The target was a DUF4926 domain-containing protein from Deinococcus, possibly a single domain of it: MTEWTSYAAGMELLDTVRLNQDLPNKGLRAGAVGVIVEVYTSPDYAYEVEFVNDDGSTNVMLPLRQEQLDPM

The starting binder was a 124-residue nanobody: QVQLQESGGGLVQAGGSLRLSCAASGRTSSILFIGWFRQAPGKEREFVATVRAPSGRLVYADFVKGRFTLSRDNAKNMVYLQMNSLKPEDTAVYYCGANVLINDGGTVYPTMYWGQGTQVTVSS

Computed backbone of the complex, before any changes:
Amino acid sequence: MTEWTSYAAGMELLDTVRLNQDLPNKGLRAGAVGVIVEVYTSPDYAYEVEFVNDDGSTNVMLPLRQEQLDPM
Amino acid sequence: QVQLQESGGGLVQAGGSLRLSCAASGRTSSILFIGWFRQAPGKEREFVATVRAPSGRLVYADFVKGRFTLSRDNAKNMVYLQMNSLKPEDTAVYYCGANVLINDGGTVYPTMYWGQGTQVTVSS
């Protein structure tokens, strides 16, 4: 357990996450792996996620809600 | 699989500057992000600054924004932390840390690799 894990049992900056639904308009499928690179608290909680291709390059980066993400 | 070596720590007066270096070696292509964390006596290790390895995106902890600058040299597998306007509260052991995505038989999970740390002491 690292010192940067949230007490609220939510997701936090630098967590590695997996998309839990398809987002075809963004070219993403469920299971896509990404890293939380920003946490927004206003107007609502959202997480900027940088998704990766199989070769490690950046695929796409976009804001998502906690419900759209599974922790890894 | 990944080895991290820190350097550049030392003793400095408040208001001073230090530059930390981290050399990464081994299977560095599997690094998701790499950067700096710190641990003061009696406290938990905390995030300071990281860079997402392929994209170059920088992420800073709120407490260091504006005073510390993270940079990297991809050709040399080096990551640097320029620390300016240092305060006694910045006194800690600074660790280079890398998050690596492991694919072990179809099971994919992140894990952290750590350097041995470098002491930064800021006197008043």

The site lay on target strands carrying the hydrophobic L14, V33, V35, V37, V52 and M61, the polar T16 and the charged R18, E38 and E50. Target loops added L13, G56, S57, T58 and M72. Numbering runs sequentially along each chain, with no antibody scheme applied.

Every structure and binding change here came from a computer model's assessment of predicted interfaces, and nothing was measured. Each candidate was built on the best design so far, the incumbent, and compared with it. Edited positions always belong to the binder.

The first candidate carried R57Y in CDR2. The model could not place the starting binder reliably, so the arginine had no assignable contacts. On this prediction, R57Y would make binding stronger, and the candidate became the incumbent. The tyrosine lay against target V37 and M61 and hydrogen-bonded to target E38. A greasy ring tipped with a hydroxyl plausibly suited a spot where hydrophobic surface met an acid.

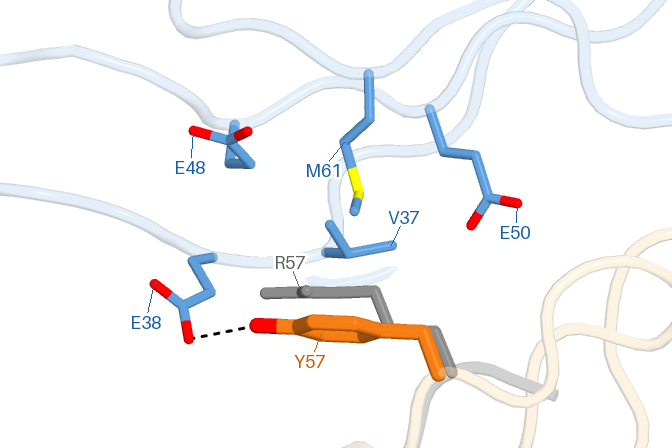
R57Y near target V37, E38 and M61, with the old side chain in gray, the new one in orange and target residues in blue. In every panel, a dashed line is a polar contact in that particular model; the discussion ignores those that don't recur across predictions.

Next came L32I in CDR1, where leucine touched target V35 and V52, together with Y57R, which removed the tyrosine from target V37, M61 and E38. The pair rendered the binder far less potent in the model and was dropped. No dependable binding arrangement remained. Restoring the original arginine probably sufficed to explain this, leaving the isoleucine's effect unknown.

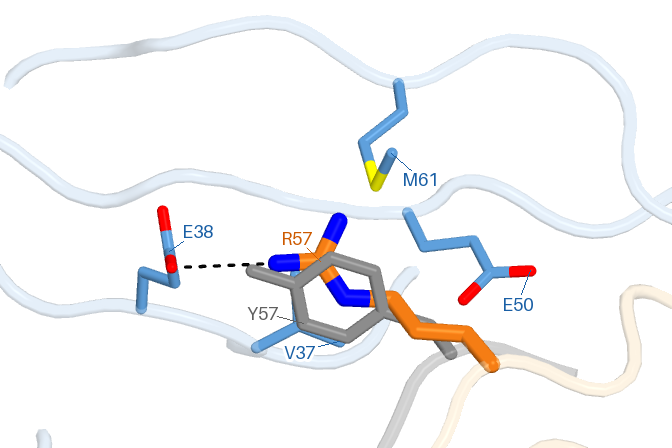
Y57R near target V37, E38 and M61.

P54L replaced a CDR2 proline that rested on target S57. Introducing it was predicted to lower binding, so the proline stayed. The binder's placement became uncertain, perhaps because leucine was too bulky to sit beside the target loop.

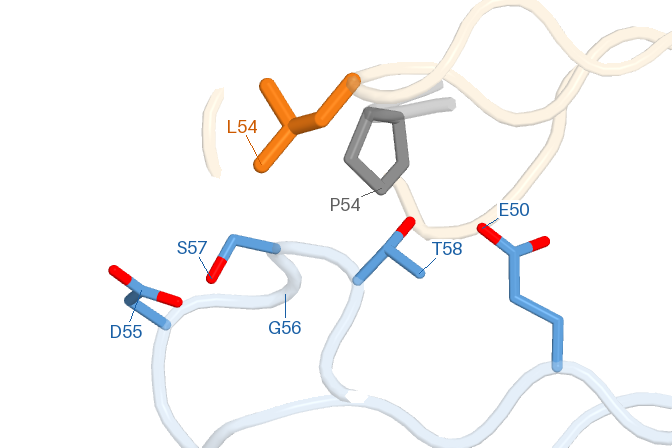
P54L beside target G56, S57 and T58.

V59I enlarged a CDR2 valine in contact with target L13 and V37. Against the target, the variant was modelled as performing on par with the incumbent, which was retained. Isoleucine touched the same residues, so its extra carbon apparently fitted without adding anything useful.

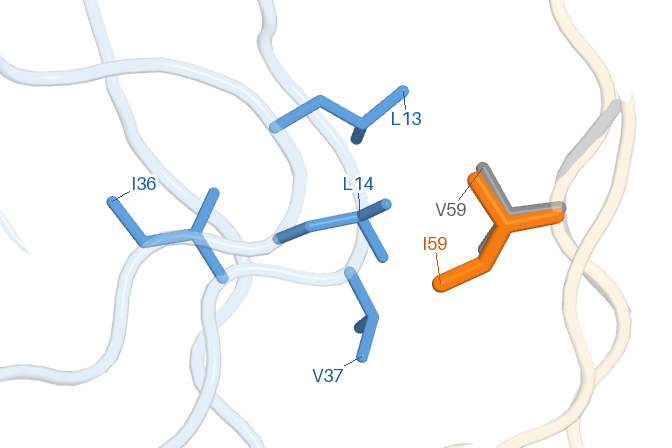
V59I near target L13 and V37.

Another candidate combined S55I in CDR2 with L101R and Y109Q in CDR3. The serine had hydrogen-bonded to target E50, the leucine had leaned on target V33, and the tyrosine had grazed target M72. The computed outcome was a large loss, and all were discarded. The model could no longer settle on a complex. Removing a hydroxyl from beside an acid and putting charge on a hydrophobic contact were both plausible causes.

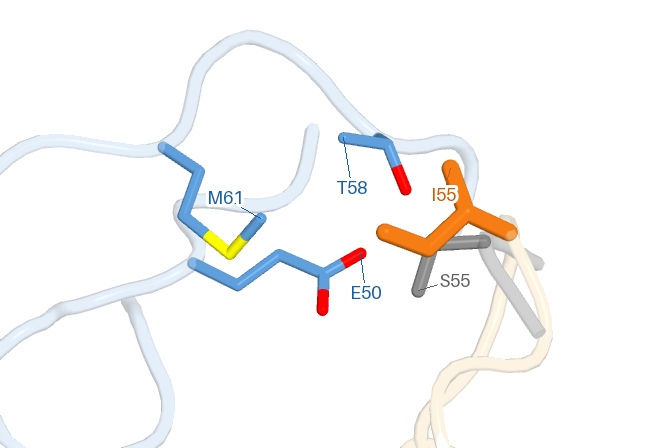
S55I near target E50 and T58, with the variant laid onto the earlier design's pose.

F33Y, R52L and V108L then changed a residue in each CDR. The phenylalanine had covered target L14 and V35. The arginine had lain along target V35, V37 and E50, forming a salt bridge with the last, and the valine's backbone had hydrogen-bonded to target R18. By prediction, these edits would strengthen binding, and all entered the incumbent.

Y33 kept the ring's contacts and added a hydrogen bond to the backbone of target L14. L52 kept the packing without the salt bridge, L108 kept the backbone bond, and binder S55 gained a backbone hydrogen bond to target T58. No single edit could be credited, but the salt bridge appeared dispensable.

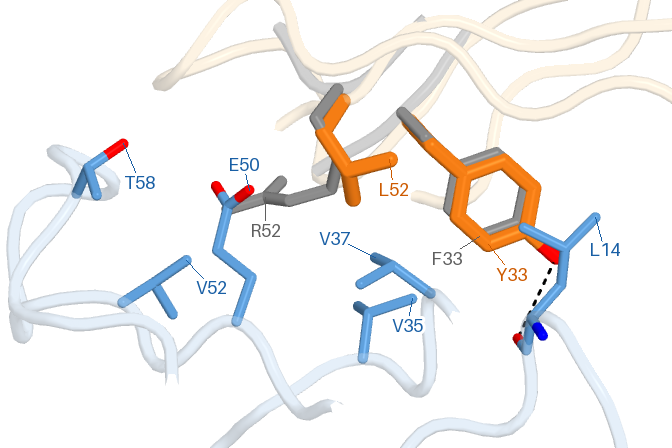
R52L and F33Y near target L14, V35, V37 and E50.

L108V and Y109M altered the leucine whose backbone bonded to target R18 and a tyrosine that now had no stable contact. They left the binder neither more nor less potent in the model and were not adopted. Valine preserved the bond, as backbone interactions often allow, and methionine only brushed target M72. Binder Y33 lost its hydrogen bond to target L14, hinting that this bond was not decisive.

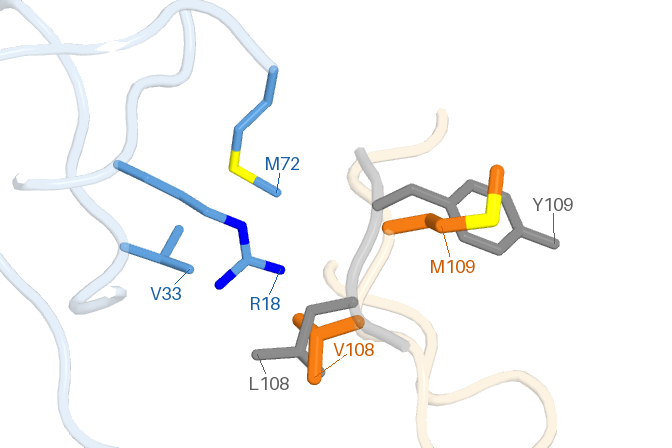
L108V and Y109M near target R18, V33 and M72.

Y57W and V59Y enlarged the tyrosine lying against target V37 and M61 and the valine touching target L13 and V37. Introducing them was expected to lower binding, and the incumbent stood. W57 held only target M61, while Y59 kept V37 and hydrogen-bonded to E50 but left L13. Binder P54 also reached target V52. The new contacts apparently did not repay the lost hydrophobic fit.

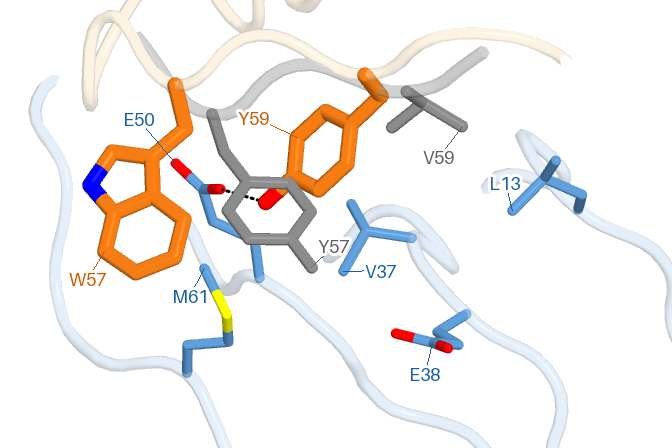
V59Y and Y57W near target L13, V37, E50 and M61.

S29N, S55H and N99V came together. In CDR1, S29 had no lasting contact; S55 hydrogen-bonded to target E50 and T58; and in CDR3, N99 skimmed target L14 and T16. The variant performed worse than the incumbent in the prediction and was set aside. N29 stayed unengaged, H55 touched and bonded to both of the serine's partners, and V99 grazed only T16. Binder V59 even picked up target L14. These contacts offered no clear explanation.

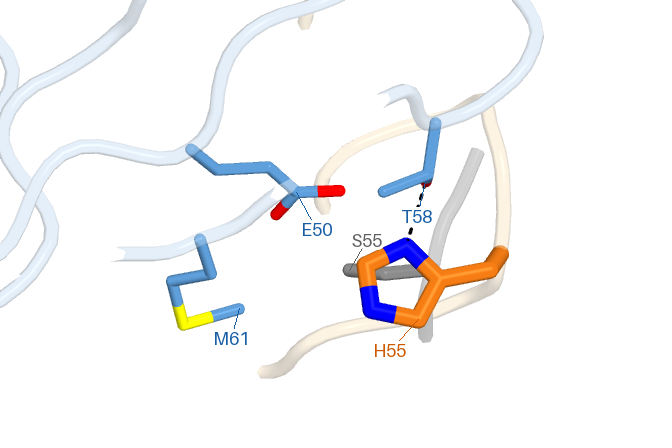
S55H near target E50 and T58.

V59G removed the side chain touching target L13 and V37, while Y109F trimmed a tyrosine with no regular partner. The predicted outcome was a large loss, so neither was kept. Neither new residue held a steady contact, and the binder's framework residue F47 lost target L13. Glycine was the likelier cause, since it would leave a gap in the hydrophobic packing and loosen the backbone.

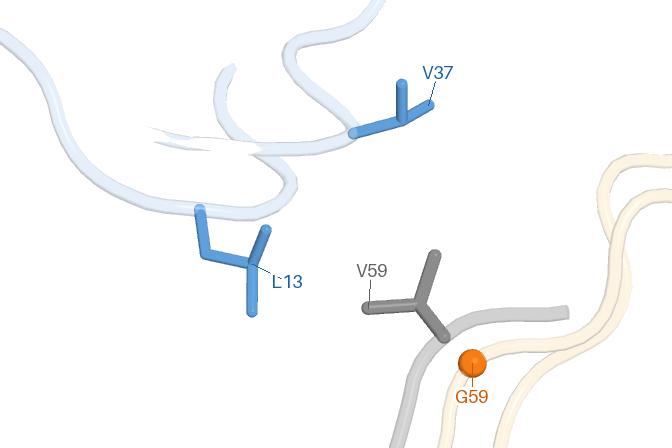
V59G near target L13 and V37.

L52Q and P54A changed the leucine against target V35, V37 and E50 and the proline against target S57 and T58. On this prediction, they would make binding much stronger, and both passed into the incumbent. Glutamine preserved the leucine's contacts and added a hydrogen bond to target E50. Alanine kept the proline's contacts, and binder V59 gained target L14. Glutamine's carbon stem and amide tip plausibly matched valines beside an acid, while alanine may have let the loop settle. Their shares could not be separated.

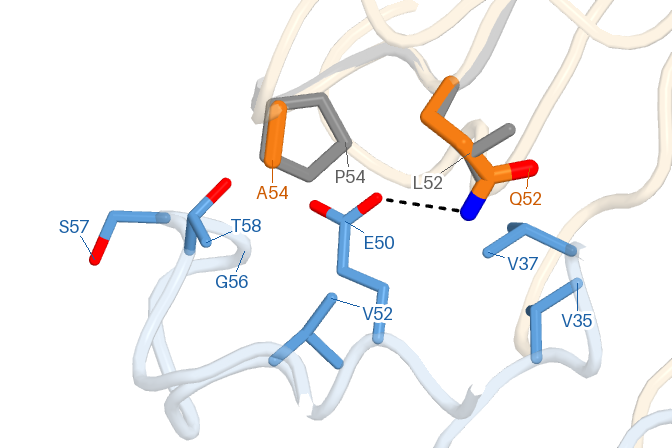
P54A and L52Q near target V35, V37, E50, S57 and T58.

Q52V, A54Q and L108W followed. Q52 had spanned target V35, V37 and E50, A54 had nestled against target S57 and T58, and L108 now only skimmed target R18, V33 and M72. The edits rendered the binder far less potent by computation and were rejected. V52 reached only target E50, Q54 traded its packing for a hydrogen bond to the backbone of target N53, and W108 stayed peripheral. Binder F47 lost target L13, and binder S55 lost its backbone bond to target T58. Too little length at 52 and too much at 54 may have unseated CDR2.

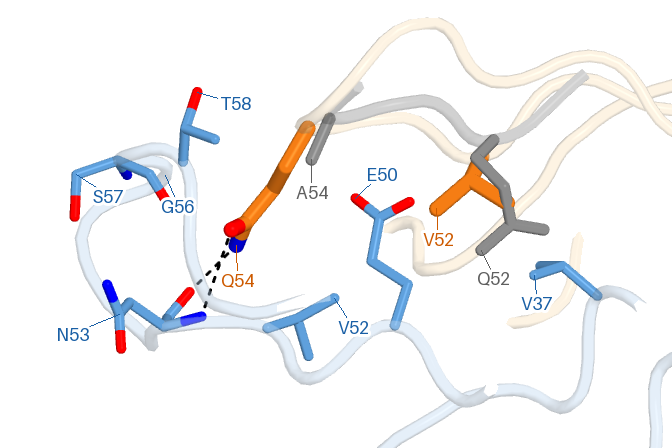
A54Q and Q52V near target V37, E50, N53, S57 and T58.

Y33M replaced the tyrosine that covered target L14 and V35 and bonded to the L14 backbone. Introducing it was predicted to lower binding, and the tyrosine remained. Methionine made no persistent contact, suggesting that a flexible hydrophobic chain could not stand in for a broad, rigid ring.

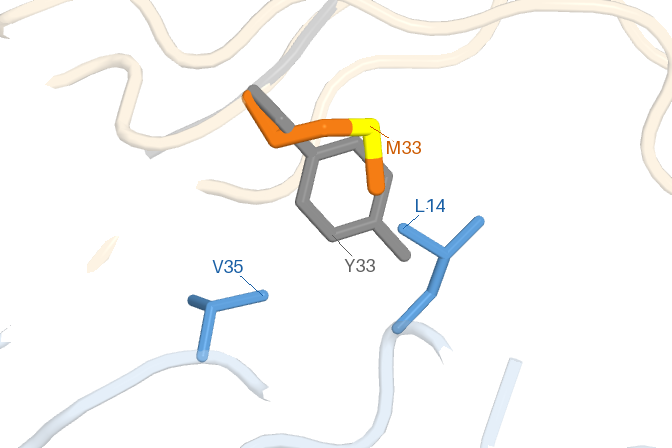
Y33M near target L14 and V35.

Q52H, V59I and P110L altered the glutamine on target V35, V37 and E50, the valine on target L13, L14 and V37, and a CDR3 proline on target T16 and M72. The variant was modelled as performing far worse than the incumbent and went no further. Its placement was unreliable. Because V59I alone had been tolerated earlier, suspicion fell on the stiffer histidine or the loss of the loop-shaping proline.

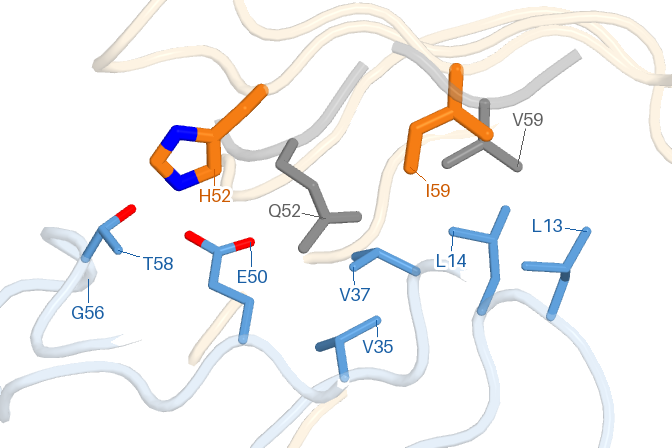
Q52H and V59I near target L13, V35, V37 and E50.

L101E put an acid in place of the leucine touching target V33. The computed outcome was a large loss, and the leucine was kept. No trustworthy complex emerged. Shielding a charge from water against a valine is costly, an explanation that also fitted the earlier candidate containing L101R.

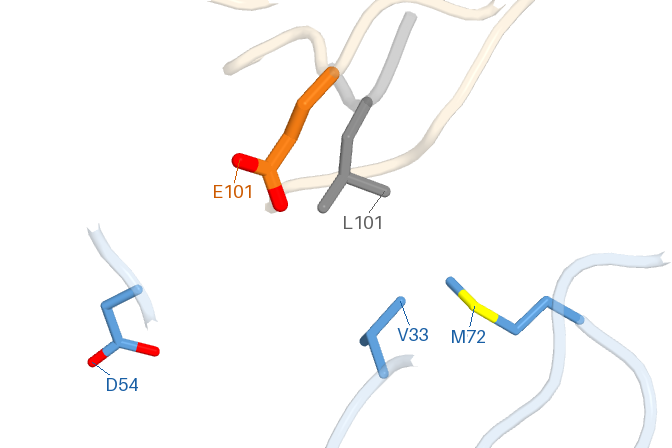
L101E near target V33, D54 and M72, with the variant laid onto the earlier design's pose.

Y33E exchanged the ring over target L14 and V35 for an acid. By prediction, it would make binding much weaker, so the incumbent was unchanged. The model could not position this binder with confidence. Glutamate probably forfeited the ring's packing while bringing charge to a hydrophobic patch.

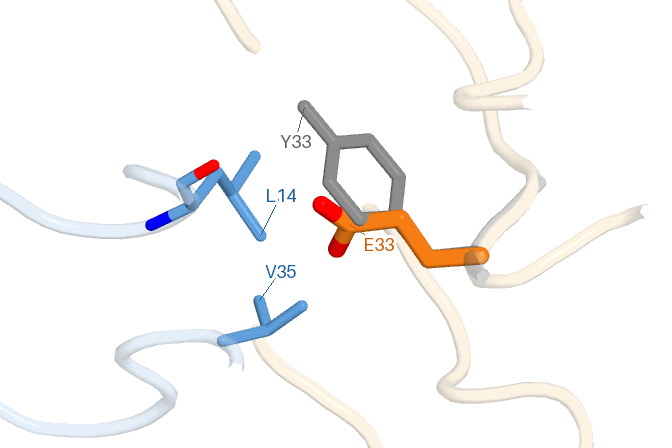
Y33E near target L14 and V35, with the variant laid onto the earlier design's pose.

Y33L, Y57F and V59M changed the ring on target L14 and V35, the ring on target V37, E38 and M61, and the valine on target L13, L14 and V37. They rendered the binder far less potent in the model and were discarded. Again no dependable pose remained. Losing the ring at 33 may have contributed, as may removing the hydroxyl at 57 that could bond to target E38.

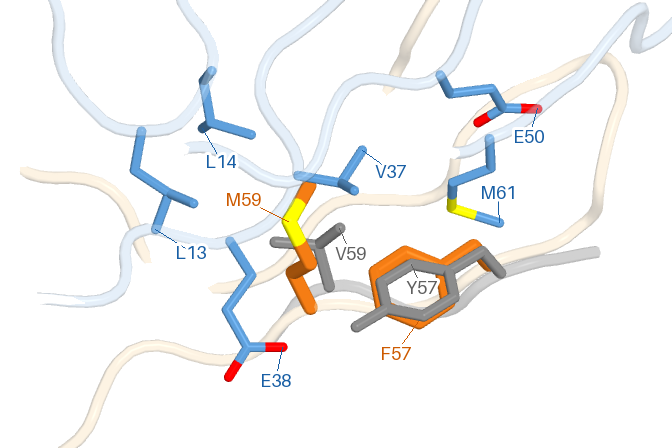
V59M and Y57F near target L13, V37, E38 and M61.

Q52R, A54S and L108S replaced the glutamine on target V35, V37 and E50, the alanine on target S57 and T58, and the leucine grazing target R18, V33 and M72. Introducing them was expected to lower binding sharply, and none was kept. The binder took a different pose. R52 formed a salt bridge with target E50 and bonded to the backbone of target G56, but left the valines. S54 had no stable partner, and S108 touched target D54. The salt bridge apparently could not compensate for the lost packing.

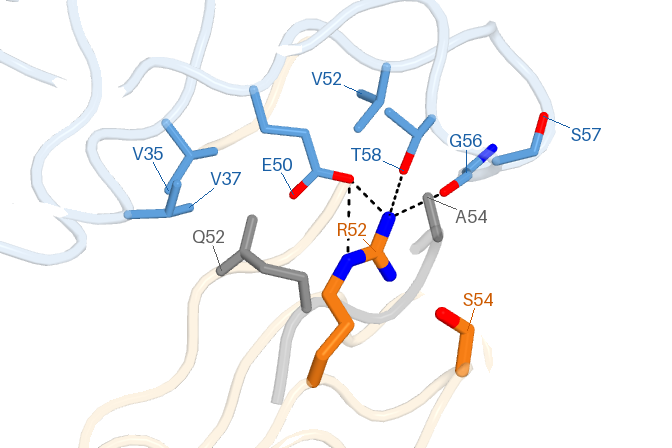
Q52R and A54S near target V35, V37, E50, G56 and S57.

The best design overall was the incumbent established by L52Q and P54A: QVQLQESGGGLVQAGGSLRLSCAASGRTSSILYIGWFRQAPGKEREFVATVQAASGYLVYADFVKGRFTLSRDNAKNMVYLQMNSLKPEDTAVYYCGANVLINDGGTLYPTMYWGQGTQVTVSS

It differed from the start by F33Y, R52Q, P54A, R57Y and V108L. It had a confidently modelled interface and was predicted to bind far better than the starting nanobody.

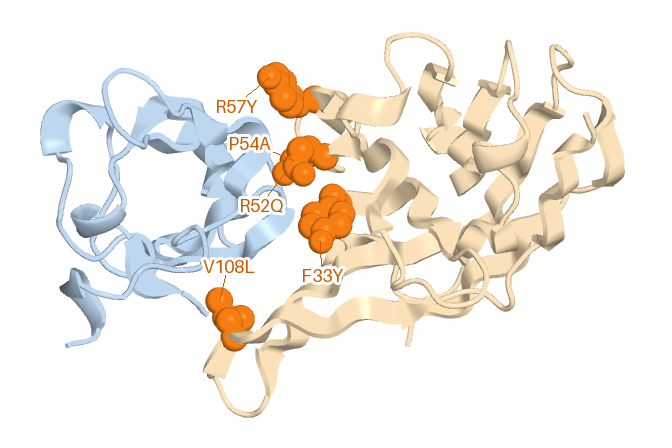
The whole final complex, with the target in pale blue, the binder in pale orange and side chains that differ from the start as orange spheres.

For this target, the predictions favored covering the hydrophobic strands while offering neutral hydrogen-bond donors to the neighboring acids. CDR2 carried much of the interface, with tyrosine at 57 against target V37, M61 and E38, glutamine at 52 across target V35, V37 and E50, and serine at 55 bonding to target E50 and T58. A compact residue at 54, alanine in the best design, suited the target loop, and valine or isoleucine at 59 suited target L13 and V37.

Elsewhere, the predictions favored an aromatic ring at 33 over target L14 and V35 and a hydrophobic leucine at 101 against target V33. Binder L32, F47, T50, N99 and P110 completed the interface, though none was tested alone, while 108 and 109 tolerated modest hydrophobic swaps. The predictions argued against charge at 33 or 101, arginine at 57 and bulk at 54. Less directly, they discouraged glycine or a large ring at 59, and any trade of hydrophobic packing for a salt bridge.